The surface this nanobody covered was a helical face of a WXG100 family type VII secretion target from Brachybacterium, where glutamines and acidic side chains lay among small or hydrophobic residues. The structures and outcomes were all computed rather than measured, so every effect on binding is a prediction.

Target sequence: MKKGMVPEAVEQMAQQITEAAEQVQQAYTQAAQRVGEFDWTGEDRDRYVTEFESTVGQAVQQVVQQAGDFAERAGKNAAEQREASA

Starting nanobody: QVQLQESGGGLVQAGGSLRLSCAASGRFVLPLLMGWYRQAPGKERELVATISTAGITKYADSVRGRFTIARDNAKNTVYLQMNSLNPEDTAVYYCNASLDVNGRNPEYNYWGQGTQVTVSS

Modelled complex:
Amino acid sequence: MKKGMVPEAVEQMAQQITEAAEQVQQAYTQAAQRVGEFDWTGEDRDRYVTEFESTVGQAVQQVVQQAGDFAERAGKNAAEQREASA
Amino acid sequence: QVQLQESGGGLVQAGGSLRLSCAASGRFVLPLLMGWYRQAPGKERELVATISTAGITKYADSVRGRFTIARDNAKNTVYLQMNSLNPEDTAVYYCNASLDVNGRNPEYNYWGQGTQVTVSS
């Protein structure tokens, strides 16, 4: 049969991606807190913070979701490969 | 998918306080906007308060000055501190989370099952 991936290596890769996605989420929430706490002058605070969230926040949400979905699929595929090899 | 679990509802006397909590569960979910809505019998669901990840808040006029919304981004949990409650605050309170910062796309909006708040006179 064709050479396949070692299930343990795939599961380790999926765990690393999971940890990276969690770190990206944490970095964004810390950045958003700093942006929200910054002493913006007057009426500009809500505009700048909303712009930051609608651009950067939306992009980070997509990255976190897609990386997490990939990691879950990879882990499921590795589990199925292990079962088929048993 | 995002699952929301509310807690903290109940019966309280007028003038009293309650604190609602709602945790969003689901891995790899970043709720960009979280909030509370309420629906009294025979009325439409109405906004109570929202809070963004950066801490931008919005309140309904009827609760401004009495309710405070806060969130813990690390736990994906939103809180509603309700002070100076009156019988008109009696409603089912629903937690909401949106993966869209504008909250407009229903596919990205998630709702809890609701928690009853009853304020007796």

Residues are numbered sequentially along each chain, not by an antibody scheme. At the start, the binder's CDR1 ran from target T18 and E22 across to G57 and Q61. CDR2 gathered around target A32, V49 and E53, while CDR3 reached target S54, Q58 and Q61. Each variant was built on the running best and compared with it.

For V101Y in CDR3, the predicted binding call was a gain. The valine had rested on target E53 and S54, with a backbone hydrogen bond to Q58. Tyrosine kept all of this and also reached target T50, so the longer aromatic side chain probably helped by covering more of the helix. This variant became the running best.

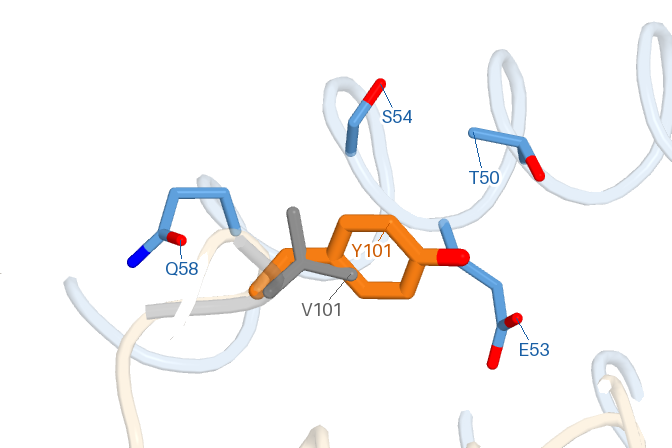
V101Y beside target T50, E53, S54 and Q58, with the old side chain gray, the new one orange and target residues blue. Throughout, dashed lines are the polar contacts of just the one model drawn; the description keeps to bonds found in a majority of the models.

V29F in CDR1 stabilized the modeled complex and was carried forward. Both valine and phenylalanine met the target only through a backbone hydrogen bond to its Q25. The neighboring binder F28 picked up packing against target E72, so the effect may have come through the loop's shape, but the new ring had no contact of its own to explain it.

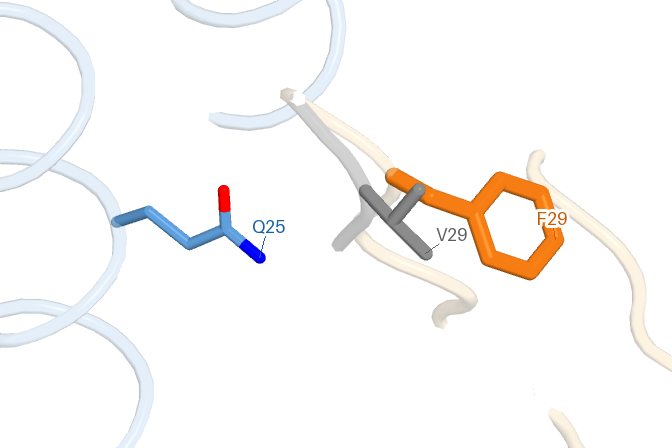
V29F with target Q25.

Modeling L99T in CDR3 suggested essentially unchanged binding. Like leucine, threonine lay against target Q61 and bonded to Q58 through its backbone, although binder F28 lost touch with target V64. A smaller, polar side chain could apparently do the same job here. The running best kept its leucine.

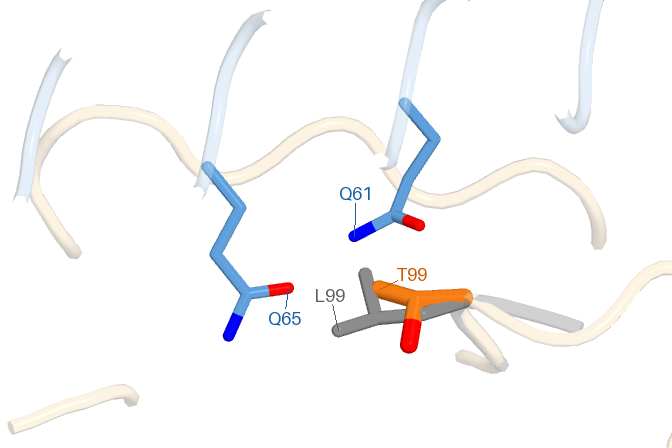
L99T with target Q61 and Q65.

With L30V in CDR1, predicted engagement of the target waned. Leucine had reached target Q25, Y28, V60 and Q61, whereas valine touched only Q25. The shorter side chain seemed unable to span this partly hydrophobic patch, and a new hydrogen bond from binder framework residue N73 to target Q33 did not make up for it. Leucine stayed.

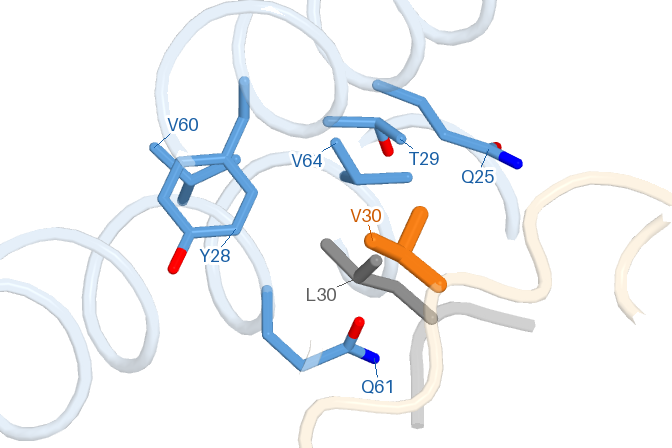
L30V with target Q25, Y28, T29, V60, Q61 and V64.

S52A in CDR2 was called as no real change in predicted binding. The serine's hydrogen bond to target E53 gave way to simple packing. Around it the loop traded contacts: binder T53 lost its hold on target T29, A32 and E53 but bonded to Y28, while the backbones of binder G55 and I56 took up target E53. These exchanges may have offset one another, and the substitution was not kept.

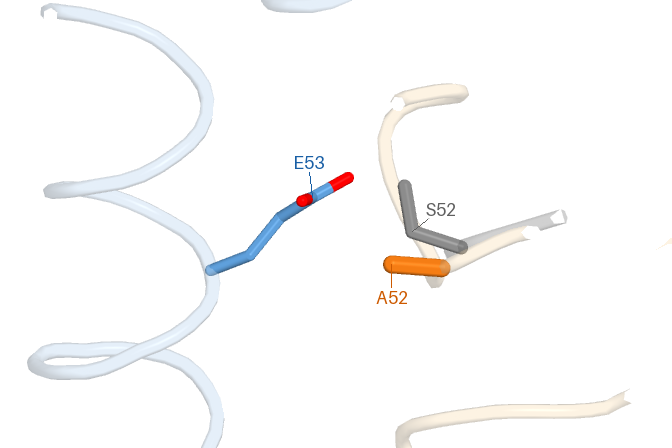
S52A with target E53.

R27K/S52I, spanning CDR1 and CDR2, left the modeled complex about as stable as before. The arginine's salt bridge to target E22 disappeared, and lysine found no lasting partner despite its matching charge. Isoleucine leaned on target E53 where serine had hydrogen bonded. Elsewhere, binder I56 reached target R45 and binder D100 bonded to target Q58, while binder F28 left target E72. Neither original polar contact looked indispensable, though compensation could have hidden a cost. The running best stood.

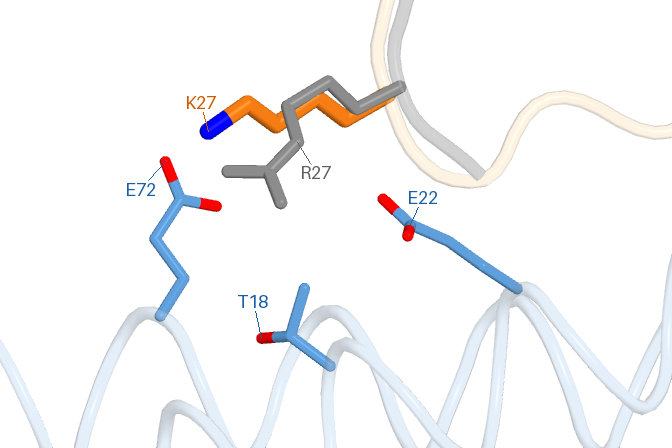
R27K with target T18, E22 and E72.

The calculation for S52Y/Y101K pointed to far poorer binding. Binder S52 and Y101 had both contacted target E53, with the tyrosine also engaging target T50, S54 and Q58, but this variant could not be placed reliably on the target. A ring at position 52 may have been too bulky, or lysine a poor replacement for a broad aromatic surface. The two effects could not be separated, and both substitutions were dropped.

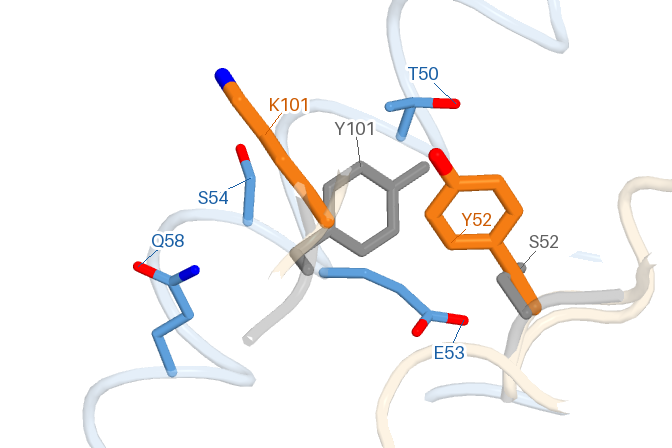
S52Y/Y101K with target T50, E53, S54 and Q58.

With F28T in CDR1, predicted engagement persisted at about the same level. Phenylalanine had lain across target T18, A21, V64, G68 and E72. Threonine gave these up to touch and hydrogen bond with target E22, while binder R27 gained contacts with target Q65 and G68 and a salt bridge to D69. The new polar interactions plausibly balanced the lost packing. Phenylalanine remained in the running best.

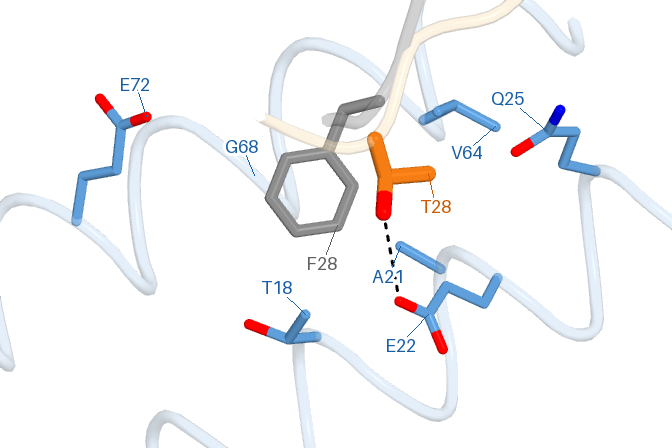
F28T with target T18, A21, E22, Q25, V64, G68 and E72.

For A54L in CDR2, the computed call was no appreciable change. Leucine preserved the alanine's contacts with target A32 and E53, and added packing on V49 and a backbone hydrogen bond to R45. Meanwhile CDR1 shifted, with binder F28 exchanging target A21 and E72 for E22 and Q25. There seemed to be room for a larger residue but no net reward, and alanine was retained.

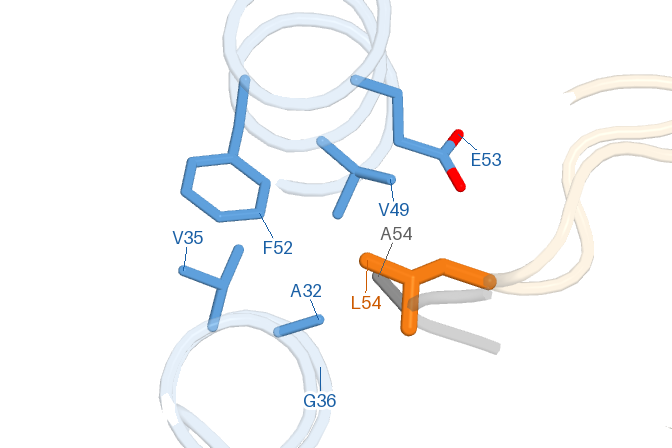
A54L with target A32, V35, G36, V49, F52 and E53.

L32T/G55W, in CDR1 and CDR2, was predicted to destabilize the complex severely. The leucine had sat on target G57, Q58 and Q61, and the glycine had only grazed target R45. No dependable bound arrangement emerged for the variant. Threonine might have left the leucine's site underfilled, or tryptophan might have crowded a turn that relied on glycine's flexibility, but neither could be blamed individually. The pair was discarded.

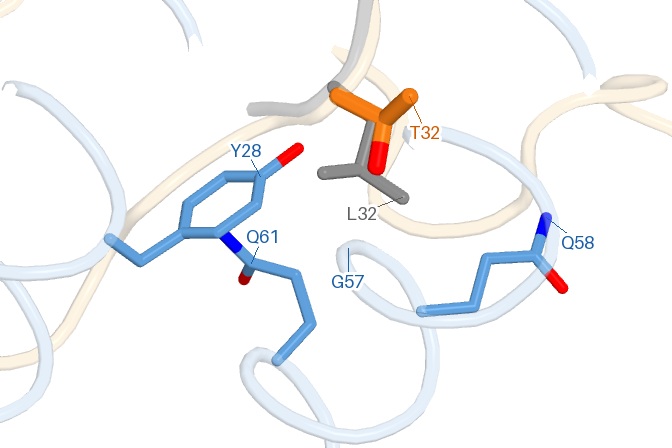
L32T with target Y28, G57, Q58 and Q61.

Modeling F28Q indicated much the same binding as the running best. In place of the ring's broad packing, glutamine lay against target E22 and Q25 and hydrogen bonded to Q25 and the backbone of A21. As with threonine, a polar residue appeared to find enough alternative partners at this end of the site. It was not adopted.

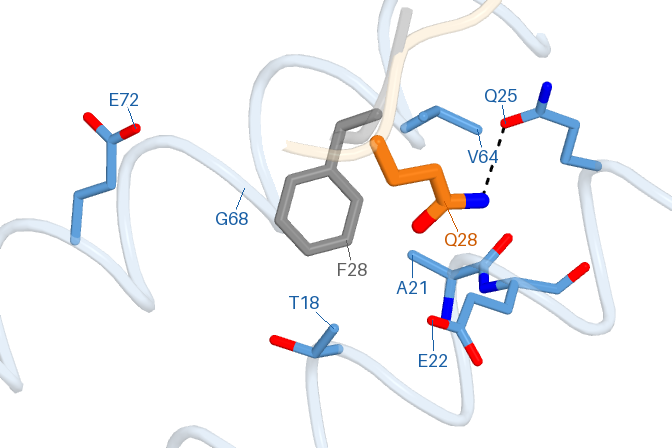
F28Q with target T18, A21, E22, Q25, V64, G68 and E72.

With L32F, predicted engagement fell sharply. Phenylalanine abandoned the leucine's place on target G57, Q58 and Q61 and touched E53 instead. Other contacts went too: binder L30 with target Q61, binder L99 with target Q58, and binder F28 with target E72. A glycine leaves a shallow hollow on a helix, and leucine probably fitted there in a way the larger, rigid ring could not. The running best kept L32.

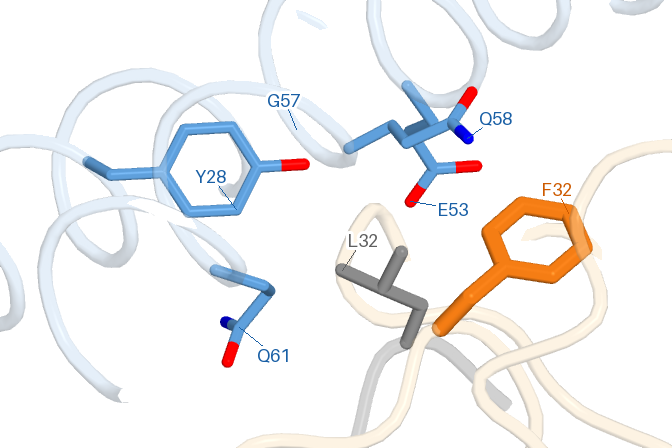
L32F with target Y28, E53, G57, Q58 and Q61.

For L33I/T53I, the predicted call was a gain, and this became the running best. Binder position 33 in CDR1 had no persistent target contact before or after. In CDR2, isoleucine kept the threonine's packing on target Y28, T29 and A32 and its backbone bond to E53. Binder N73 gained a hydrogen bond to target Q33, while binder L30 lost target Y28. Replacing a hydroxyl with hydrocarbon may have suited this largely nonpolar patch, but an indirect contribution from I33 was also possible.

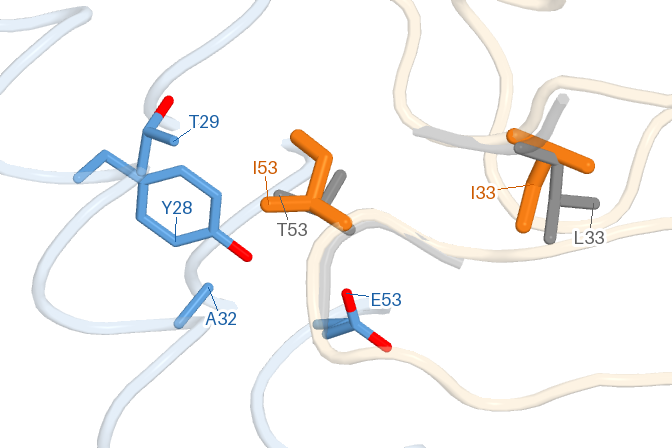
L33I/T53I with target Y28, T29, A32 and E53.

L30V, repeated on this new background, destabilized the modeled complex. Leucine had covered target Q25, V60 and Q61, while valine packed only on Q25, though it added a backbone bond to Q61. Binder F29 and Y101 lost hydrogen bonds to target Q25 and E53, respectively, and new contacts near target E22 and Q65 did not compensate. The same result on both backgrounds suggested that leucine's reach mattered, and it stayed.

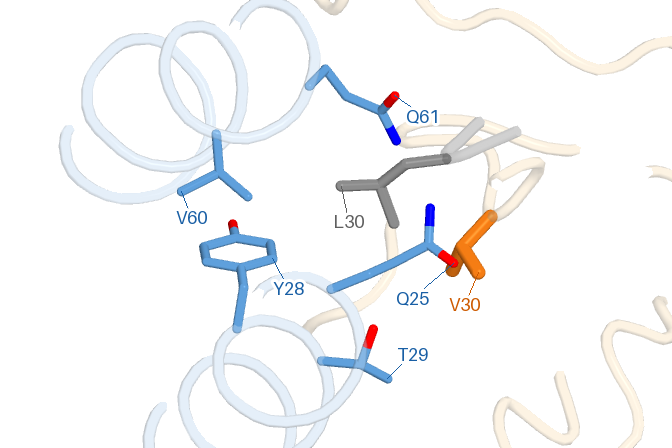
L30V with target Q25, Y28, T29, V60 and Q61.

The prediction for T57A in CDR2 was essentially unaltered binding. Neither side chain made a sustained contact with the target, so trimming this one presumably cost the interface nothing. Threonine was left in place.

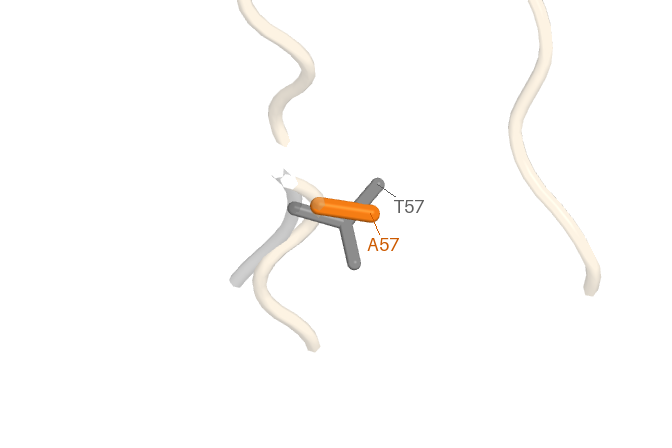
T57A, with no target residue near enough to be drawn.

With D100G in CDR3, computed engagement weakened. Aspartate and glycine each only brushed target Q58, but the flanking residues lost hydrogen bonds, binder L99 to target Q58 and binder Y101 to target E53. Glycine may have loosened a loop that the aspartate helped to hold in shape. The substitution was rejected.

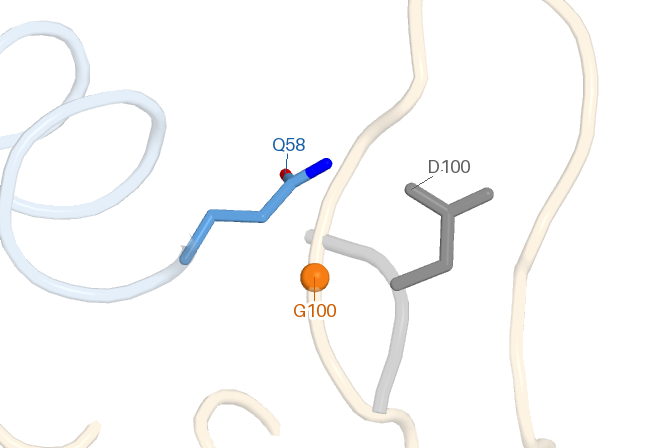
D100G with target Q58.

The best design overall was V29F/L33I/T53I/V101Y. It was predicted to bind far better than the starting nanobody, and its interface was modeled with confidence.

Final sequence: QVQLQESGGGLVQAGGSLRLSCAASGRFFLPLIMGWYRQAPGKERELVATISIAGITKYADSVRGRFTIARDNAKNTVYLQMNSLNPEDTAVYYCNASLDYNGRNPEYNYWGQGTQVTVSS

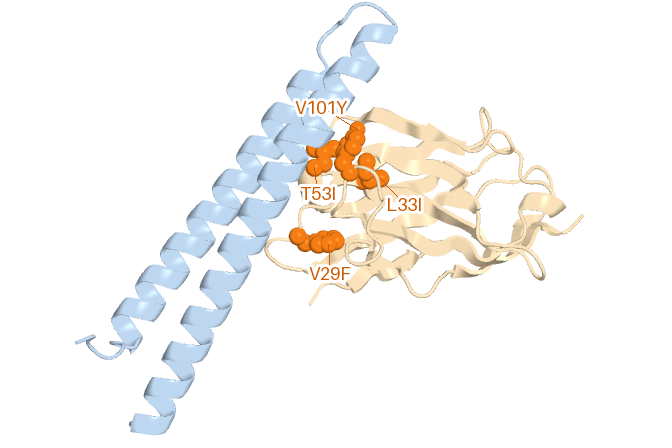
The whole final complex, with the target pale blue, the binder pale orange and the side chains that differ from the start as orange spheres.

Taken together, the predictions favored well-fitted hydrophobic side chains along the middle of this helical face. They preferred leucine at binder position 30, reaching target V60 and Q61, and at 32, over target G57. They favored tyrosine at binder 101 along target T50, E53 and S54, and phenylalanine at binder 29, perhaps indirectly. Isoleucine at binder 53, against target Y28, T29 and A32, was favored in combination with I33. Hydrogen bonds to target Q25, E53 and Q58, many from the binder's backbone, completed the interface.

Binder positions 27, 28, 54, 57 and 99 tolerated the replacements tried, and 52 accepted alanine or, alongside K27, isoleucine. The predictions argued against shortening binder L30, putting an aromatic ring at 32 or placing glycine at 100, and against the pairs S52Y/Y101K and L32T/G55W.